Side-chain requirements for an antibody against a stress responsive alpha/beta barrel protein

A surface crowded with charged groups poses a chemical problem for a binder, which must displace the water around them and supply partners in return. The site studied here, on a stress responsive alpha/beta barrel protein from Actinomycetes, combined an aspartate-rich loop and helix with arginine-bearing strands and a few small nonpolar side chains. All structures and outcomes were computed by structure prediction, and none was measured in an assay.

The target sequence, possibly a single domain of the protein, was: MISHLAVFRWHDDVDPADVERLCAALATLPAQIPELASYRFGPDLGLRAGNADFGVLAQLPDAAAVATYLDHPAHQDVVRTFTSVMVAQRATVQFVSG

The starting antibody Fv was: VH: QVQLVQSGAEVKKPGSSVKVSCKASGGYSTDAPVSWVRQAPGQGLEWMGWIKTLLGSTNYAQKFQGRVIITADESSNTAYMELNSLKSEDTAVYYCAKALIRYLDNEDRSEKVPFAIWGQGTMVTVSS VL: DIVLTQTPLSLPVSLGDQASISCRSSQSVLNKYGEYNLHWYLQKPGQSPKLLIYKASNRASGVPDRFSGSGSGTDFTLKISRVEAEDLGVYFCSQSDKGGRTTFGAGTKLELK

Co-folded model of the target and the binder:
């Protein structure tokens, strides 16, 4: 099982309504991308200064499934609609889990 | 180069409405919000609102809330500004403008360059 | 709303002069990344405004290096090291707040003596 973790820091003009719409769009992806074994995401809780603003955690069975997820048209539509205009800084990592 | 091309000048009577278009052309359009800014003759610049064209969300200046409707048609790369209940003080040049988003480090970073691109302006004259 | 106050409102110059234009904001325009959301535009007669400087000090593409921006807190300055004829027109500062709402200064007219 591979975990794909993305963390985002927003541009200053991103508001909570933008984040709610992103969450609604991300929530549609498991039904469209059966390779997703689990899919979790949400805004940072603000528990510590210096945290990023948002996290996405996808779990996939192998590297081919990671590529299928990242290149999937539904995922690319979410990126084009939301993260391409919202994200000022992004970090990603893929690691073996579970 | 991306250019913003606006619809032509309009003469309107008080109480009517005007709808100005702003089409992105030349190369690929960015996803950055489109703003509308007006300038009455001999006056400064006044921001009216913006639309995030892919999200469909809008934000209007308080002065124009209830009179302005900003929309977009993604398939034609065109944004629209409609101003209702026109008065003589609405006589102005209306501009659309948009930020550019520069993507850095394999899109791990981006930078917004605000109002980097402006349309040519559309003169709207409101007179009896 | 954040109010931007530009001074002077009119700046007569001779070609080759150094010019300096001030913009003061009624409150901080600093974002969470330590950047100032304060920008400068030039509008020549009969033309659309054109971006010169964004985030206080960054020159937009194609803007000559005789233009420089500086400032901190609430006080910002646009400098032109040697005024050329194509620099004449009205200079506006602007800011965008957290919601992307924009306000403009009243403008500074750079004109020949």
């Amino acid at each position: 099982m591979i975990s794909h973790l993305a963390v985002f820091r927003w541009h200053d003009d991103v508001d909570p309504a933008d984040v709610e719409r992103l969450c609604a769009a991300l929530a549609t992806l498991p039904a469209q991308i059966p390779e997703l074994a689990s899919y979790r995401f949400g805004p940072d809780l603000g528990l510590r200064a210096g945290n990023a603003d948002f996290g996405v955690l996808a779990q996939l069975p192998d590297a081919a499934a990671v590529a299928t997820y990242l290149d999937h048209p539904a995922h690319q539509d979410v990126v084009r609609t939301f993260t391409s205009v919202m994200v000022a800084q992004r970090a990603t990592v893929q690691f073996v889990s579970g | 180069q991306v250019q913003l091309v606006q619809s032509g000048a309009e003469v309107k009577k008080p109480g009517s409405s005007v709808k100005v278009s702003c089409k992105a052309s030349g190369g690929y359009s960015t996803d950055a919000p489109v703003s509308w800014v007006r300038q009455a003759p001999g006056q400064g610049l006044e921001w009216m609102g913006w639309i995030k064209t892919l999200l469909g969300s809008t934000n209007y200046a308080q002065k124009f809330q209830g009179r302005v409707i900003i929309t977009a048609d993604e398939s034609s790369n065109t944004a629209y500004m409609e101003l209702n209940s026109l008065k003589s003080e609405d006589t102005a040049v209306y501009y659309c403008a948009k930020a550019l988003i520069r993507y850095l480090d394999n899109e791990d970073r981006s930078e917004k360059v605000p109002f980097a691109i402006w349309g040519q302006g559309t003169m709207v004259t409101v007179s009896s | 709303d954040i109010v931007l106050t530009q001074t002077p409102l009119s700046l007569p110059v001779s070609l080759g002069d150094q010019a300096s234009i001030s913009c003061r904001s009624s409150q901080s325009v600093l974002n969470k990344y330590g950047e100032y959301n304060l920008h400068w535009y030039l509008q020549k007669p009969g033309q659309s405004p054109k971006l010169l400087i964004y985030k206080a000090s960054n020159r937009a593409s194609g803007v000559p290096d005789r233009f420089s921006g500086s400032g901190s807190g609430t006080d910002f300055t646009l400098k032109i090291s040697r005024v050329e004829a194509e620099d004449l027109g009205v200079y506006f500062c602007s800011q965008s707040d957290k919601g992307g709402r924009t306000t403009f200064g009243a403008g500074t007219k750079l004109e020949l003596k």

Binder residues are prefixed VH or VL and numbered sequentially along each chain, not by an antibody numbering scheme; unprefixed residues belong to the target. Each variant was built on and compared with the template, the best design up to that point.

The first variant combined VH D31S, VH S110F and VL N37D, and it ranked lower. In CDR-H3, VH S110 had hydrogen-bonded to H11 and the V87 backbone. Phenylalanine kept a main-chain bond to A88 and lay against V87, A88 and R90, but had no hydroxyl to offer. VL N37D replaced a hydrogen bond to D12 with a like charge, while VH D31S traded a bond to S84 for one to the T81 backbone. Either of the first two changes could plausibly have been costly.

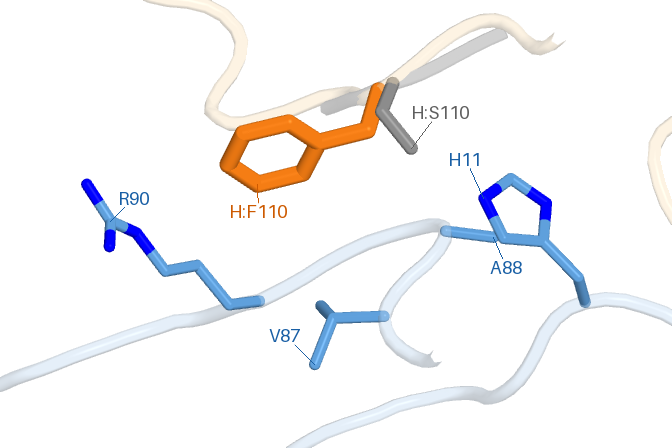
VH S110F near H11, V87, A88 and R90, with the old side chain in gray, the new one in orange and target residues in blue. The close-ups each come from a single predicted structure, whose polar contacts are dashed; the text goes by what most predictions agree on, which may be fewer bonds.

With VH L54V, VH S110L and VL Y33H, predicted binding was greatly reduced. The original residues had supplied packing on T81, the hydrogen bonds around H11, and an aromatic ring against R9, A88 and Q89, respectively. The variant could not be placed reliably on the target, so its new contacts were unknown.

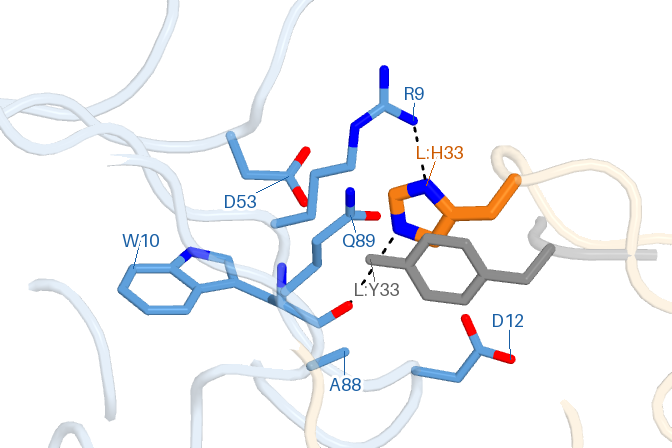
VL Y33H with R9, W10, D12, D53, A88 and Q89.

The single swap VH S57R was predicted to be neutral. This CDR-H2 serine had only grazed D18 and R21, whereas arginine formed salt bridges with D15 and D18 and lay along A17 and R21. The charges were complementary, but exposed ion pairs may repay little more than the cost of stripping their water.

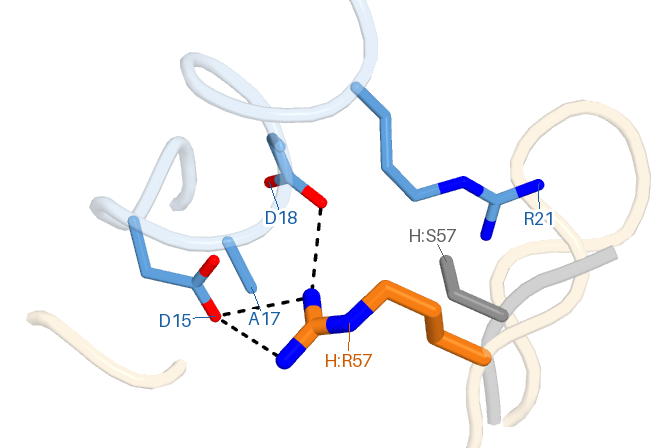
VH S57R with D15, A17, D18 and R21.

VH E107G gave a predicted gain and became the template. Both glutamate and glycine made only marginal contact with R90, so direct interactions did not explain the result. Elsewhere, VH K52 came to rest against D18, and VL K32 hydrogen-bonded to the W10 backbone. Glycine may have eased the conformation of CDR-H3, or losing a negative charge may have suited this acidic site.

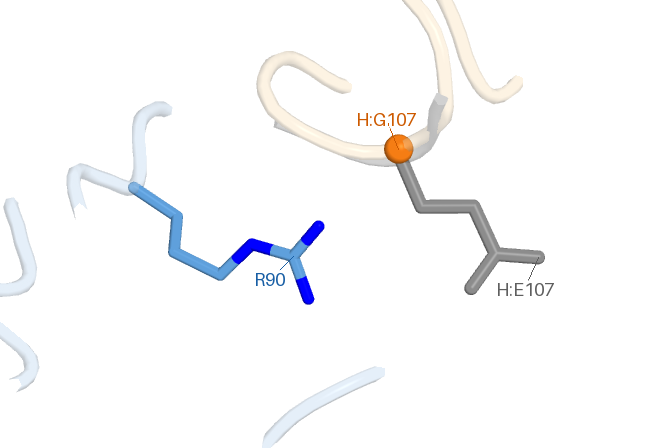
VH E107G beside R90.

Combining VH R109L, VH K112S and VL K98N produced a large predicted loss. VH K112 had packed against H11 and formed a salt bridge with D13, while VH R109 had brushed A88 and Q89, and VL K98 had brushed D12 and D13. No dependable arrangement of the complex emerged, although removing three positive charges was a chemically plausible cause.

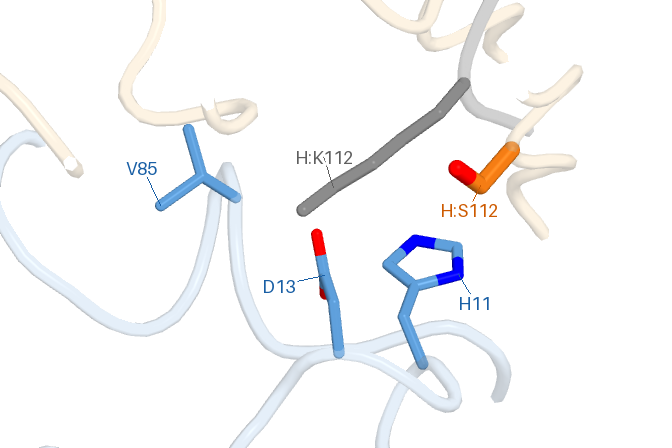
VH K112S with H11, D13 and V85.

VH R109L alone was also predicted to be strongly deleterious. Leucine packed against Q89, which arginine had scarcely reached, while VL Y33 lost its packing on A88 and Q89 and VL E35 approached the like-charged D12. The arginine's sparse contacts did not account for so large an effect; it may have contributed through overall charge or the shape of the loop.

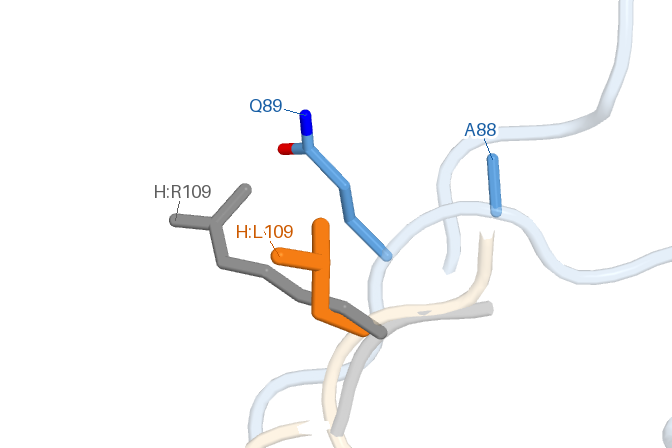
VH R109L with A88 and Q89.

A variant carrying VH L55M, VH G107T, VH R109I and VH K112L ranked far lower. Methionine kept contact with D18 and F82 and reached M86, while threonine and isoleucine remained peripheral. VH L112 packed against H11 and D13 but could not form the salt bridge. The added nonpolar contact apparently did not offset the loss of two basic side chains.

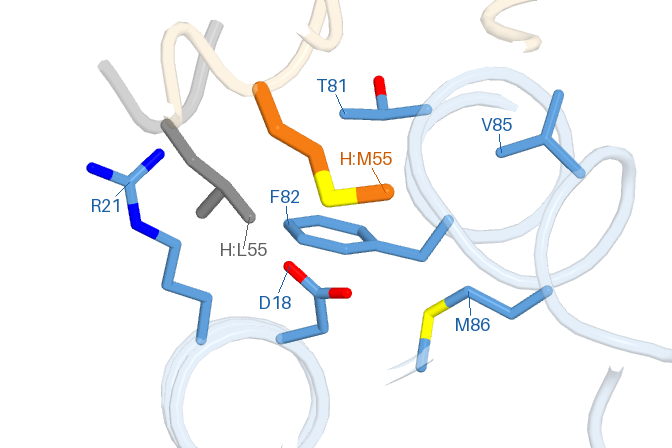
VH L55M with D18, R21, T81, F82, V85 and M86.

VH S29F left predicted binding essentially unchanged. Neither side chain at this CDR-H1 position engaged the target consistently. VL Y33 nevertheless lost its packing on A88 and Q89, which suggested that the same shift had not been the main cause of the loss with VH R109L.

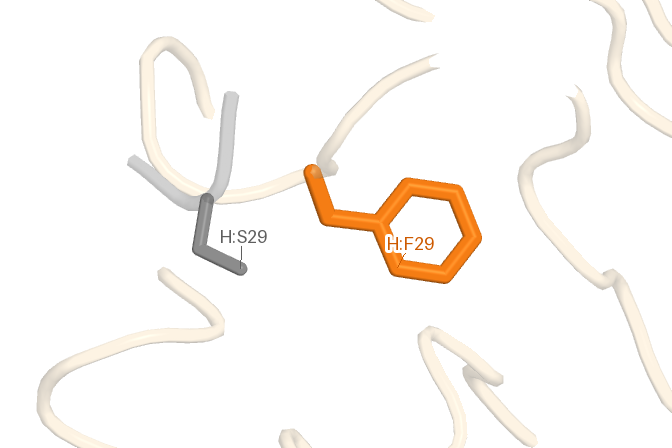
VH S29F, with the old binder laid onto the new pose and no target residue close enough to draw.

Together, VH Y28S, VH S29D, VH D108N and VL Y33D were predicted to be neutral. The first two positions stayed clear of the target. VH N108 retained the main-chain bond to R90 and replaced the salt bridge with a hydrogen bond. VL D33 gave up the tyrosine's packing and its bond to the W10 backbone, while VL N31 and VL N37 gained bonds to D12. Neither the R90 ion pair nor the ring seemed essential, although compensation could not be excluded.

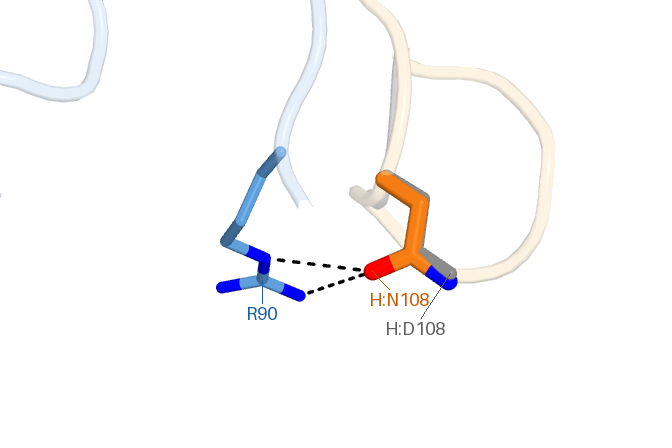
VH D108N beside R90.

The predicted effect of VH Y103S was negative. This CDR-H3 tyrosine had packed against S84 and hydrogen-bonded to its backbone, whereas serine made no lasting contact. A new main-chain bond from VH G107 to R90 did not make up the difference. Since both side chains carry a hydroxyl, the ring's reach and surface were probably what mattered.

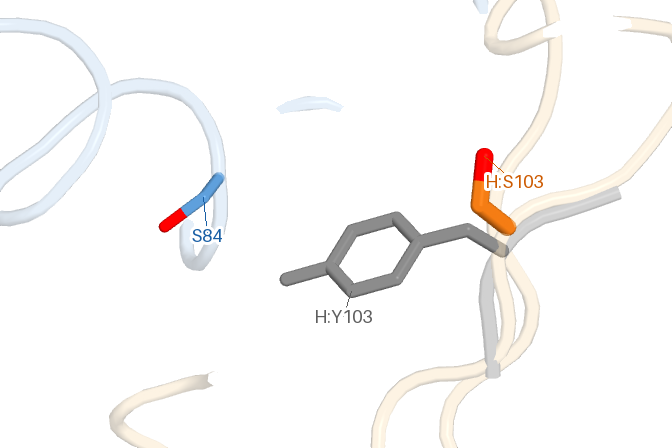
VH Y103S beside S84.

On its own, VH K112L sharply reduced predicted binding. Leucine preserved the packing against H11 but lost the salt bridge with D13. Lysine offers a hydrocarbon stem and a charged tip, and this comparison suggested that nonpolar contact could not stand in for the tip.

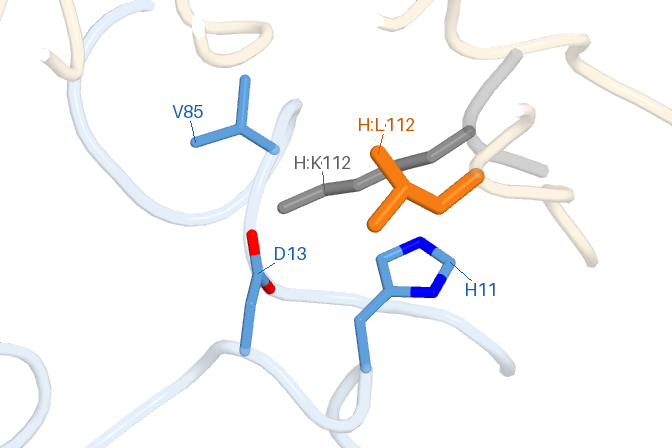
VH K112L with H11, D13 and V85.

The combination of VH P33K, VH L55A, VH S57R and VL G100F ranked higher, and all four swaps entered the template. Where proline had hardly touched D13, VH K33 formed a salt bridge and bonded to its backbone. VH R57 again paired with D15 and D18, while VH A55 kept contact with R21 but released D18 and F82. In CDR-L3, VL F100 covered D13, V14 and D15, a stretch that glycine had barely reached. Because VH S57R had been neutral alone, the gain probably required at least one of its companions.

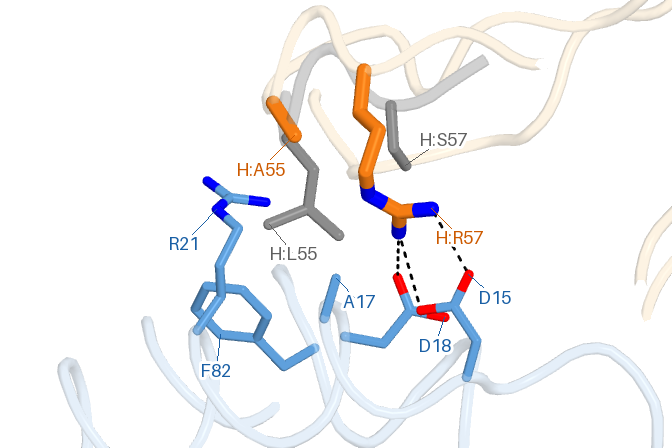
VH L55A and VH S57R with D15, A17, D18, R21 and F82.

Predicted binding fell with VH R109K, VH S110T, VH K112F and VL Y33R. Threonine reproduced the serine's hydrogen bonds, and VH K109 kept a positive charge with weaker contact to Q89. VL R33 exchanged contacts with R9 and D53 for a salt bridge to D12, packing on H11 and A88, and a bond to the W10 backbone. VH F112 retained only the packing on H11, making the loss of the lysine's bonds to D13 and the V85 backbone a likely contributor.

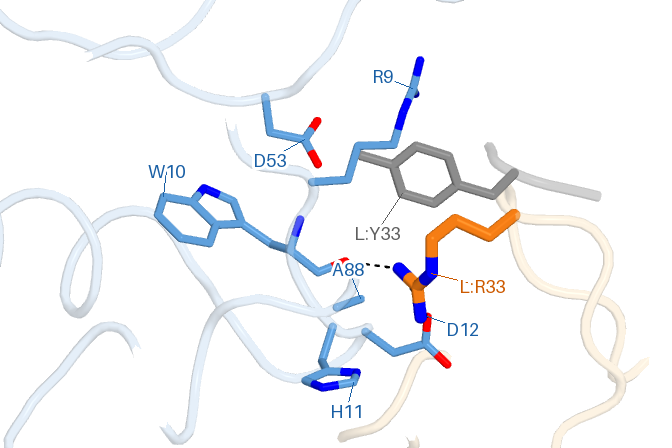
VL Y33R with R9, W10, H11, D12, D53 and A88.

VH S110Y, VH K112I and VL N37G together were predicted to be highly deleterious. The replaced side chains had made polar contacts with H11, D13 and D12, respectively, spanning the acidic loop. The prediction gave no trustworthy binding geometry, so the individual effects could not be examined.

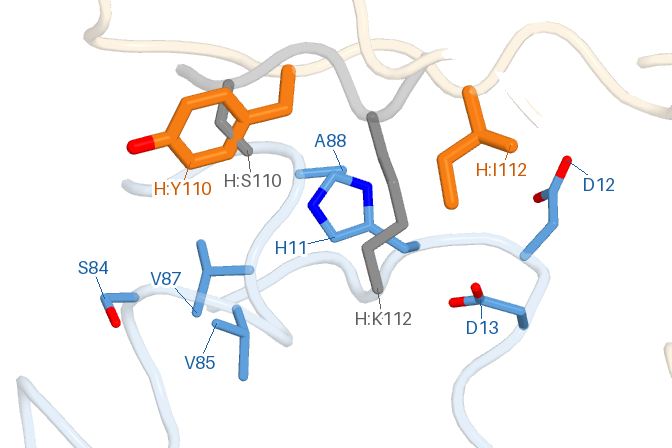
VH S110Y and VH K112I with H11, D12, D13, S84, V85, V87 and A88.

With VH A32P, VH A99N and VL K32R, predicted binding was improved, and the three swaps were carried forward. Proline packed against V85, where alanine had made no regular contact. VH N99 came just within reach of D13, and VL R32 preserved the salt bridge with D53. VH K52 also gained a salt bridge with D15, although VH D31 lost one with R21. Added packing or a stiffer CDR-H1 might have helped, but no swap was tested separately.

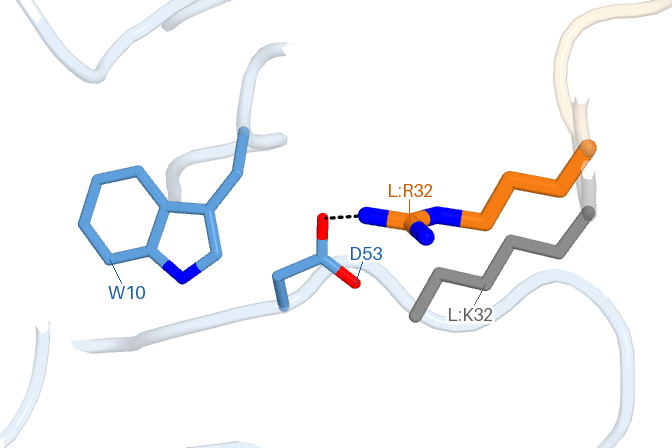
VL K32R with W10 and D53.

A large predicted loss followed VH G107R, VH S110G, VL R32I and VL D97F. VH G110 lost the serine's bonds, including the main-chain pairing with A88, and bonded through its backbone to H11 and S84 instead. VH R107 lay loosely near V79 and S84, suggesting a displaced loop, and VL I32 gave up the D53 salt bridge. VL F97 removed a like charge near D12 and D13 but made no stable contact itself.

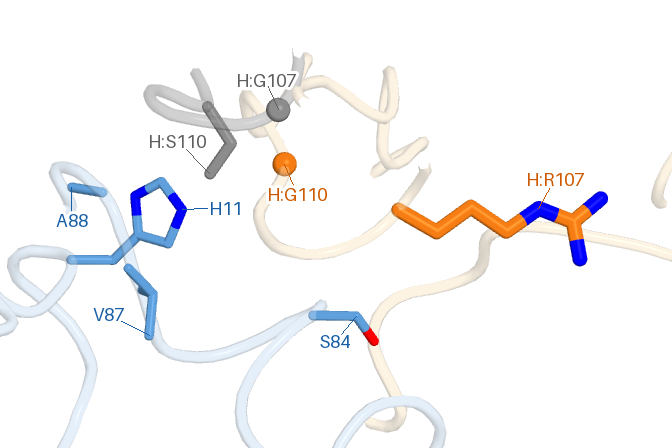
VH S110G and VH G107R with H11, S84, V87 and A88.

The variant with VH S110L, VH K112I and VL R32K ranked much lower. The restored VL K32 still paired with D53. VH L110 kept the main-chain bond to A88 and packed against H11, V85 and V87, while VH I112 touched only H11. Both had lost their side-chain polar bonds, again suggesting that hydrophobic contact was a poor substitute here.

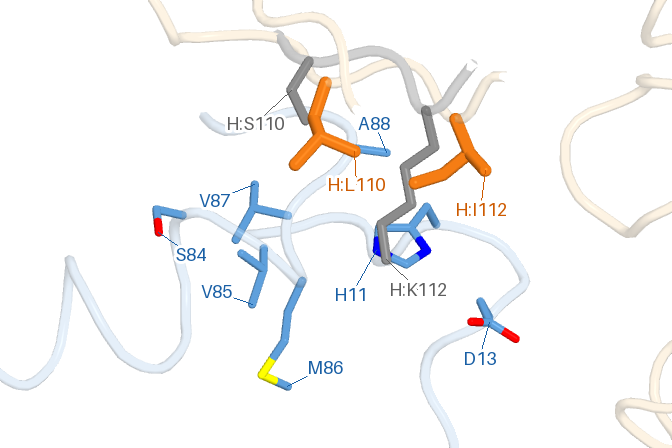
VH S110L and VH K112I with H11, D13, S84, V85, M86, V87 and A88.

For VH L54F, VH R109P and VL Y33W, the predicted effect was strongly negative. Phenylalanine added packing on R21 and T81, while tryptophan stayed against R9 but lost the bonds to W10 and D53. Proline contacted V87 instead of Q89, and its neighbours VH D108 and VH S110 lost their main-chain bonds to R90 and A88. Its constrained backbone probably disrupted this pairing with the target strand.

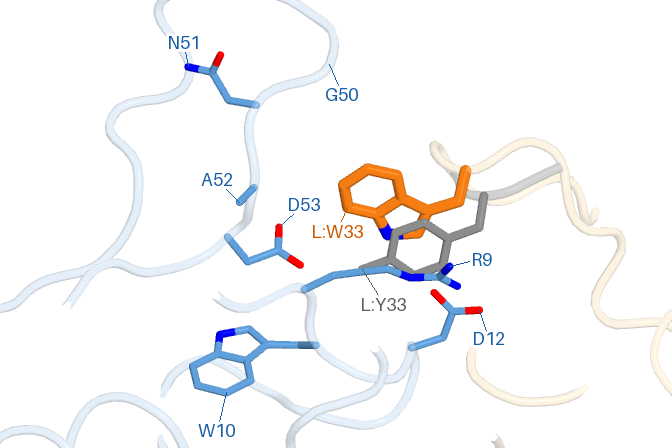
VL Y33W with R9, W10, D12, G50, N51, A52 and D53.

The best design overall carried VH A32P, VH P33K, VH L55A, VH S57R, VH A99N, VH E107G, VL K32R and VL G100F. It ranked far higher than the starting antibody, and its interface was predicted with confidence.

Its sequence was: VH: QVQLVQSGAEVKKPGSSVKVSCKASGGYSTDPKVSWVRQAPGQGLEWMGWIKTLAGRTNYAQKFQGRVIITADESSNTAYMELNSLKSEDTAVYYCAKNLIRYLDNGDRSEKVPFAIWGQGTMVTVSS VL: DIVLTQTPLSLPVSLGDQASISCRSSQSVLNRYGEYNLHWYLQKPGQSPKLLIYKASNRASGVPDRFSGSGSGTDFTLKISRVEAEDLGVYFCSQSDKGFRTTFGAGTKLELK

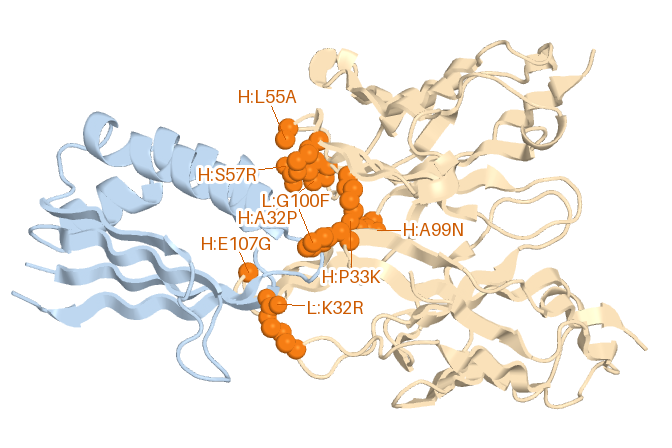
The final complex, with the target in pale blue, the binder in pale orange and side chains that differ from the start as orange spheres.

Overall, the predictions favored a binder that met the acidic loop with positive charge and paired the CDR-H3 backbone with A88 and R90. Single swaps gave the firmest support to lysine at VH 112 facing D13, arginine at VH 109, tyrosine at VH 103 against S84, and glycine over glutamate at VH 107. A small hydroxyl side chain at VH 110 appeared to suit H11 and V87, although it was only varied alongside other swaps. The best design also placed basic residues at VH 33, VH 52 and VH 57 toward D13, D15 and D18, and at VL 32 toward D53. Asparagines at VL 31 and VL 37 met D12, while VH P32, VH I101 and VL F100 supplied packing on V85 and the acidic loop. The changes to avoid, on these predictions, were nonpolar replacements at VH 109, VH 110 and VH 112, shortening VH Y103, and probably any proline that interrupted the strand pairing.